Editing a nanobody against a RelE/StbE family toxin

The target is a type II toxin-antitoxin system mRNA interferase toxin of the RelE/StbE family, from Cyanophyceae.

Target sequence: MSYEIGFKPSALKEIRKLDEFTRQGIISEIELLADNPRPDGCKKLKGESNLYRIRVLGNYRVVYEIQDRKLIVTVVKVGHRRDVYR

Starting nanobody, numbered sequentially along the chain: QVQLVESGGGLVQAGGSLRLSCAASGSSIEGMAFGWYRQAPGKQRELVATIDDGDITEYADSVKGRFTISRDNAKNTVYLQMNSLKPEDTAVYYCRHFEIRRLFLGSYWGQGTQVTVSS

Predicted structure:
């Protein structure tokens, strides 16, 4: 594994609210970011931070920050596509 | 510290059935959530079935109606009953547990159990 994965507290709170299938599906996709933080289908978000978004399970989004120098991925937000930018 | 060992895979004709077992040791599975995953050669692992700590089950669309996840707390074992098997179900199958309060990343994946469905 080449990147360490961390979570903002608010992202953990959102993950804990999900049903089990959604939670496990999202976690297993997040785990893949450790080996490839820019998988096919990721989108770099506009702005000054190095933020990316992946789609999981069709309607969910994971927003994360990549720090390549430190080999860290930080999950910032997780939620349904309608709610992830609140 | 729970350890999980998958078994019950094998070679089966299309349309057939298999039951996979996920035997736990180290602590009771009661109150835990579990998932079955599969990985075909050259593909990423995919989640196929989950059972939560209240025994609510959910399934991937590709297996819904054909696969059933269950648990037997007395045997400390989680099962995946697979019916109406298709060649595209060919994969190594893995079970995992998740604890909601502890996210363990970089987690242990066991050796799994091979399921091969011939046409």
């Amino acid at each position: 594994m080449s990147y360490e994965i961390g979570f903002k507290p608010s992202a953990l709170k959102e993950i804990r609210k999900l049903d089990e299938f959604t939670r496990q599906g999202i976690i297993s996709e997040i785990e893949l970011l450790a080996d490839n933080p820019r998988p096919d289908g990721c989108k770099k978000l506009k702005g000054e931070s190095n933020l990316y978004r992946i789609r999981v399970l069709g309607n969910y989004r994971v927003v994360y920050e990549i720090q390549d120098r430190k080999l860290i991925v930080t999950v910032v937000k997780v939620g349904h596509r309608r709610d992830v930018y609140r | 510290q729970v350890q999980l060992v998958e078994s019950g895979g094998g070679l089966v004709q299309a349309g057939g059935s298999l039951r996979l077992s996920c035997a736990a040791s180290g602590s009771s599975i009661e109150g835990m959530a579990f998932g079955w995953y599969r990985q075909a050669p050259g593909k990423q692992r995919e989640l196929v079935a989950t059972i939560d700590d209240g025994d609510i089950t959910e399934y991937a669309d590709s297996v819904k109606g054909r696969f059933t996840i269950s648990r037997d707390n007395a045997k400390n074992t989680v099962y995946l009953q697979m019916n109406s098997l298709k060649p595209e179900d060919t994969a190594v199958y893995y079970c995992r547990h998740f604890e909601i309060r502890r996210l363990f990343l970089g987690s242990y994946w066991g050796q799994g159990t091979q399921v091969t469905v011939s046409s």

All structures and binding effects here are model predictions, so experiments might show something different.

Problem 1. What does A33V do in the binder's CDR1?

Solution. The variant is a poorer predicted binder than the start. A33 rests against target E20, but with valine the complex cannot be placed reliably. The branched side chain may crowd this spot.

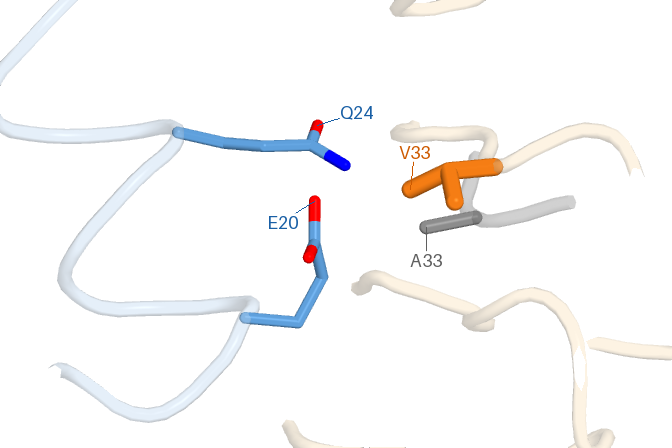
A33V beside target E20 and Q24, with the old side chain gray, the new one orange and target residues blue. The close-ups each come from a single predicted structure, whose polar contacts are dashed; the text counts only contacts that most of the models share.

Problem 2. How does I100D, in CDR3, affect the starting design?

Solution. It scores below the start. I100 only grazes target R16 and R23. Aspartate might seem suited to these arginines, but no dependable pose emerges to support a salt bridge.

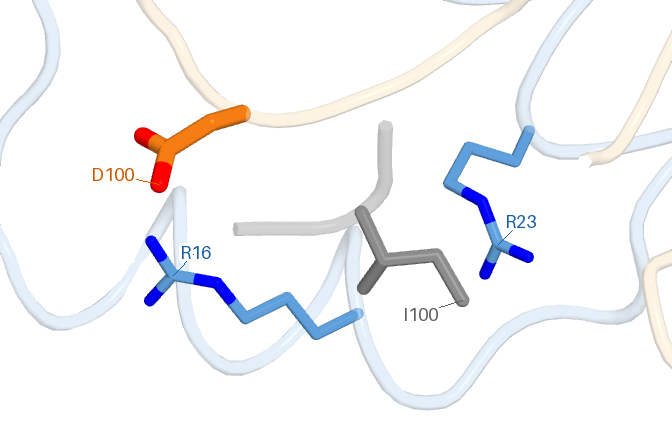
I100D, overlaid on the earlier pose, near target R16 and R23.

Problem 3. What happens when T50F in CDR2 joins F98Y and L103Y in CDR3?

Solution. This is a better predicted binder, and it becomes the best design so far. L103 lay against target F7 and I27, whereas Y103 forms a backbone-to-backbone hydrogen bond with F7 and covers P9 and L12. Y98 keeps the contacts with target Q24 and I27, while F50 keeps target Q24 and trades F21 for E20.

Elsewhere, binder R96 gains a hydrogen bond to target S28, I100 reaches target F7, F104 reaches target E4, and A33 leaves target E20. CDR3 may fit the target's strand better, but no single edit can be credited from this comparison.

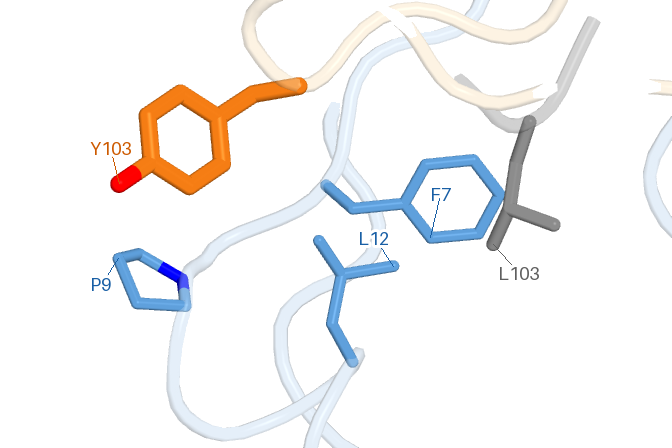
L103Y near target F7, P9 and L12, with the old binder overlaid on the new pose.

Problem 4. How does this design respond to R96Q, F104R and L105V in CDR3?

Solution. The variant scores far below it, with no trustworthy pose. R96 had a salt bridge to target E31 and hydrogen bonds to Q24 and S28. F104 lay along target E4, I5 and G6, while L105 paired backbones with target I5 and touched I27 and E31. Neutralizing the arginine or shortening the leucine could hurt, but the effects are not separated.

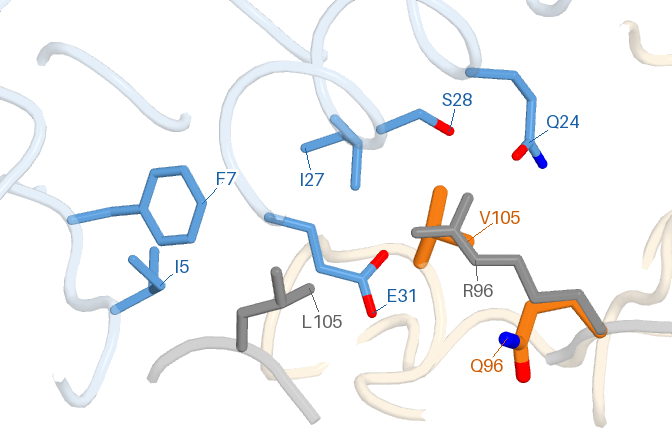
L105V and R96Q, overlaid on the earlier pose, near target I5, Q24, I27, S28 and E31.

Problem 5. What about Y59W in CDR2 with Y98L and S107R in CDR3?

Solution. Predicted binding is far poorer than for the best design so far, and placement is uncertain. Y59 only brushed target F21, Y98 leaned on target Q24 and I27, and S107 hydrogen-bonded to target E31. Arginine could complement that glutamate but needs much more room than serine. Any of the edits may be responsible.

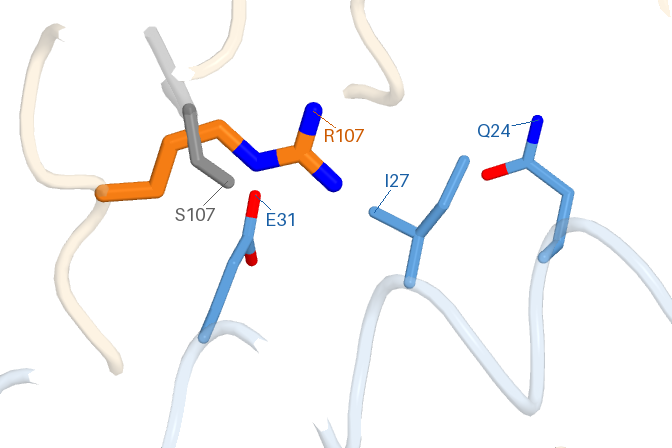
S107R with target Q24, I27 and E31.

Problem 6. What follows from L105F alone?

Solution. It scores far below the best design so far and yields no reliable complex. Binder L105 fits among target I5, I27 and E31. A rigid ring may be too bulky there, disturbing the backbone bond to I5.

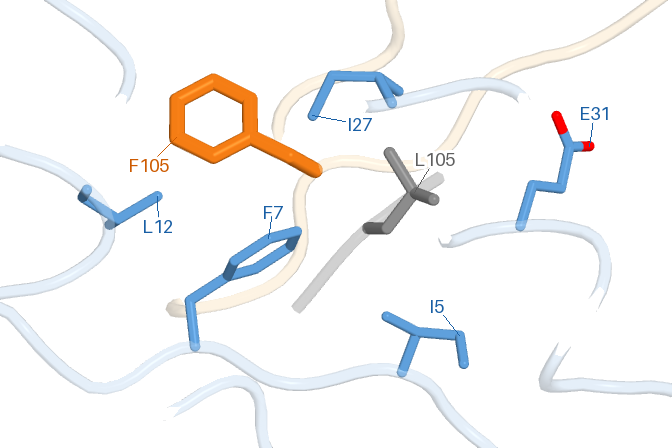
L105F, overlaid on the earlier pose, among target I5, F7, I27 and E31.

Problem 7. What does the reversion Y103L do?

Solution. It gives a far poorer predicted binder than the best design so far. Y103 contacted target F7, P9 and L12, and leucine leaves the pose unresolved. In this F50 background, leucine may favor a different arrangement of the loop.

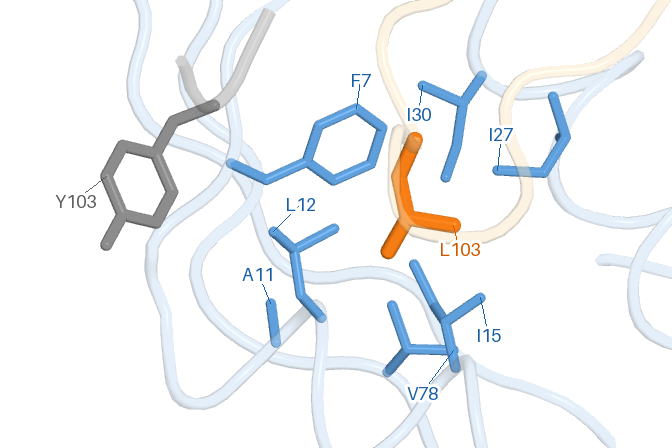
Y103L, overlaid on the earlier pose, near target F7, L12, I15 and I27.

Problem 8. And the reversion Y98F?

Solution. The variant falls far below the best design so far and has no credible pose. Only a hydroxyl is removed, and binder Y98's packing against target Q24 and I27 does not explain so large an effect.

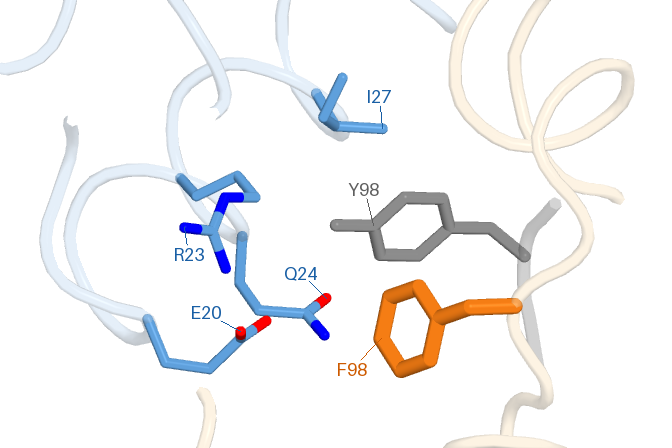
Y98F, overlaid on the earlier pose, near target R23, Q24 and I27.

Problem 9. How do Y103R, F104L and S107T fare together?

Solution. They score far below the best design so far, leaving the binding geometry in doubt. Y103 and F104 lined the target from E4 to L12, and S107 bonded to target E31. Replacing both rings may unsettle CDR3, though individual effects are unknown.

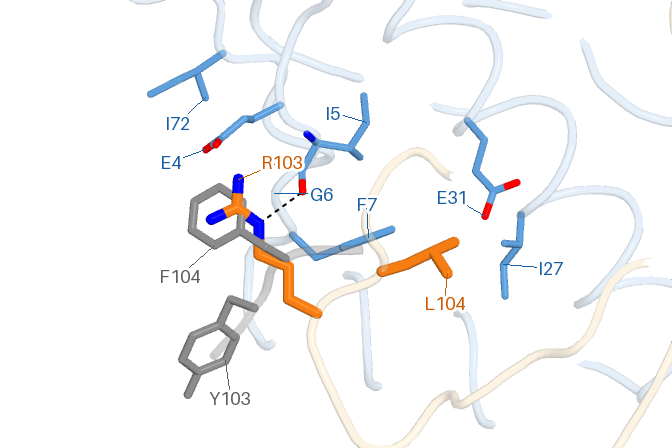
Y103R and F104L with target E4, I5, G6 and F7.

Problem 10. What is the effect of D53G in CDR2?

Solution. The variant scores above the best design so far, and G53 is carried forward. Neither residue touches the target steadily, so contacts do not explain the gain. Extra flexibility or the loss of a negative charge might help.

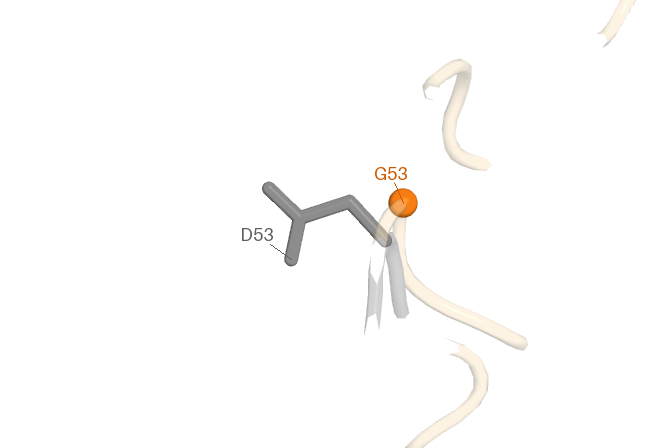
D53G, with no target residue close enough to draw.

Problem 11. With G53 in place, what does the reversion F50T do?

Solution. It makes a far better predicted binder and is kept. F50 touched target E20 and Q24, while T50 sits against F21 and Q24. Binder A33 and D52 now meet target E20, and E58 meets target D19, although L105 loses its packing with target F7 and S107 with target E31. The smaller residue probably lets CDR1 and CDR2 settle closer. An edit within a successful group can thus be worth undoing.

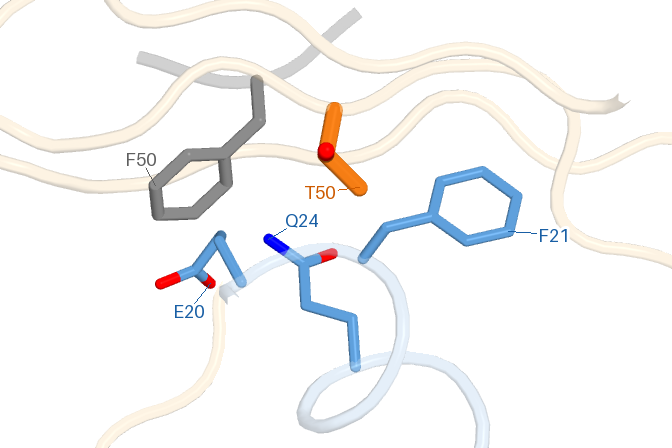
F50T with target E20, F21 and Q24.

Problem 12. How does G35H in CDR1 compare with this design?

Solution. It scores far below. G35 bonds to target Q24 through its backbone, while histidine hydrogen-bonds to target E20 and Q24 and presses against Q24. Binder Y37 and R96 also gain packing there, but E58, R96 and Y98 lose it with target D19, S28 and R23, respectively. The added bulk seems to disturb the surrounding fit despite the new bonds.

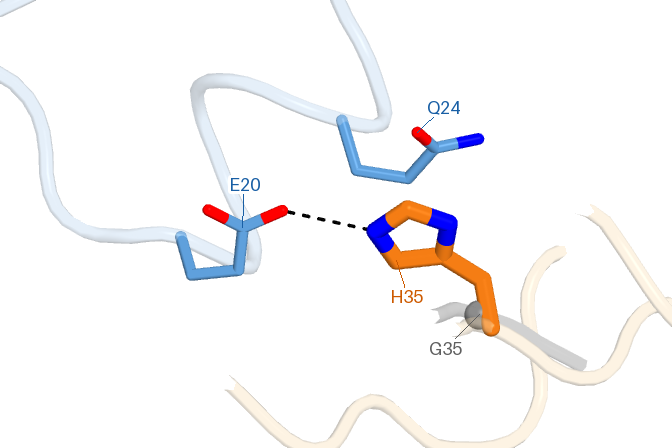
G35H with target E20 and Q24.

Problem 13. What does Y98H change?

Solution. Predicted binding is about level with the best design so far, so Y98 stays. Histidine keeps the packing against target Q24 and I27 but loses the hydrogen bond and packing with R23. Those R23 contacts appear dispensable here.

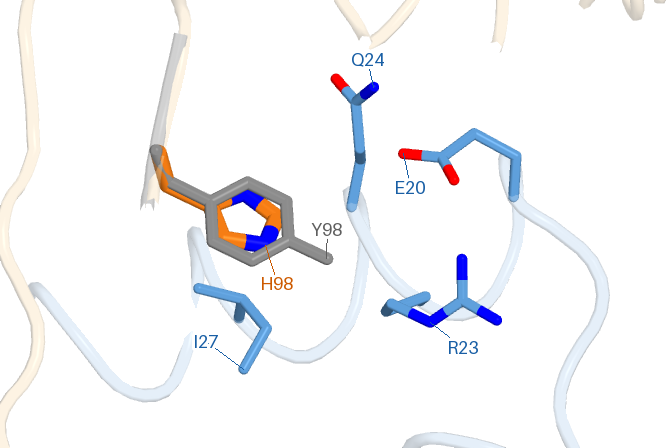
Y98H with target R23, Q24 and I27.

Problem 14. What happens with F104K?

Solution. The variant roughly ties the best design so far and is not adopted. F104 spans target E4, I5 and G6, whereas lysine touches just E4 and forms a salt bridge with it. Binder L105 also gains target F7. The charge pairing may offset the lost packing.

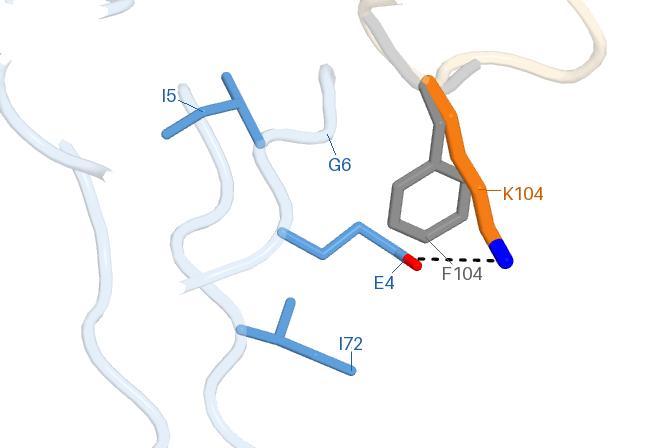
F104K with target E4, I5 and G6.

Problem 15. What comes of combining Y98F, Y103L and S107T?

Solution. The result is a poorer predicted binder than the best design so far. F98 retains its packing but cannot hydrogen-bond to target R23. L103 keeps target F7 and P9 but loses L12. T107 preserves the bond to target E31 and adds packing. Binder L105 gains target F7, while R96 loses target S28. The two less polar replacements may be costly, but no edit is isolated.

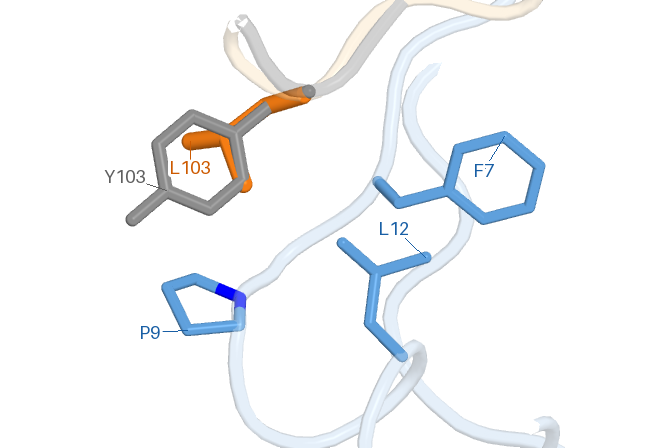
Y103L with target F7, P9 and L12.

Problem 16. How does Y103S fare?

Solution. It scores about the same as the best design so far, and Y103 stays. Serine gives up target P9 and L12 yet keeps the backbone bond to F7. In this background, that bond may matter more than the ring.

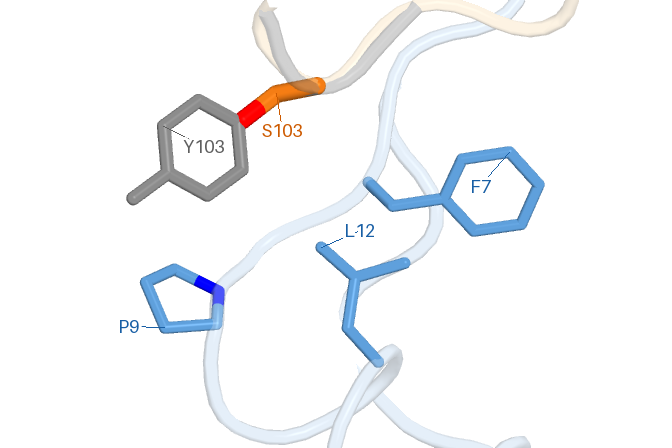
Y103S with target F7, P9 and L12.

Problem 17. What does F104M do?

Solution. Predicted binding is essentially unchanged, and F104 is retained. Methionine covers target E4, I5 and G6 as phenylalanine does, suggesting that this surface needs no aromatic partner.

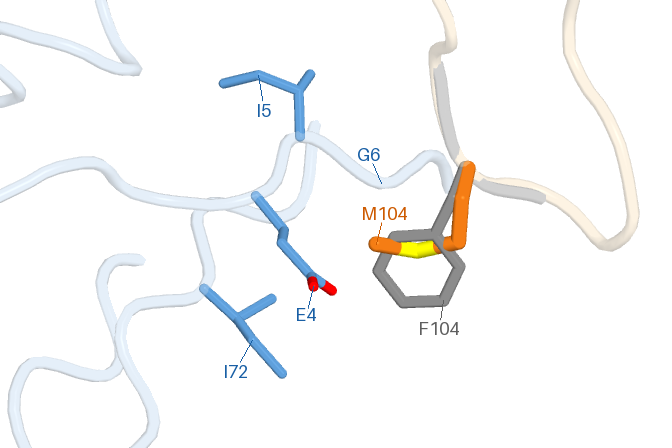
F104M with target E4, I5 and G6.

The best design overall comes from Problem 11. It carries D53G, F98Y and L103Y, has a confidently modelled interface, and is a far better predicted binder than the start.

Final sequence: QVQLVESGGGLVQAGGSLRLSCAASGSSIEGMAFGWYRQAPGKQRELVATIDGGDITEYADSVKGRFTISRDNAKNTVYLQMNSLKPEDTAVYYCRHYEIRRYFLGSYWGQGTQVTVSS

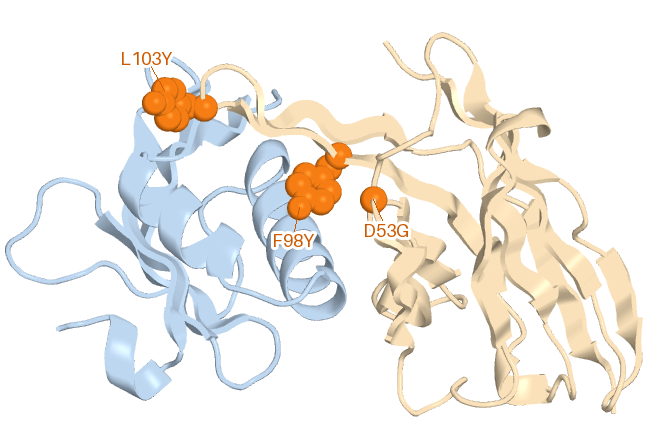
The final complex, with the target pale blue, the binder pale orange and the edits D53G, F98Y and L103Y as orange spheres.

Against this target, the predictions favor a CDR3 whose backbone pairs with target F7 and I5 through positions 103 and 105. Leucine suits 105, where it meets target I5 and I27. In the final background, 103 accepts tyrosine or serine, 104 accepts phenylalanine, methionine or lysine, and 98 does well with a polar ring, tyrosine or histidine, over target Q24 and I27. Target E31 takes a salt bridge from binder R96 and hydrogen bonds from S107 and W109.

Around target E20, F21 and Q24, the predictions favor small binder residues: alanine at 33, glycine at 35 and threonine at 50, alongside framework Y37 and L47. Glycine is also preferred to aspartate at 53, away from direct contact. They disfavor added bulk at 33, 35, 50 and 105, aspartate at 100, and returning 98 and 103 to phenylalanine and leucine.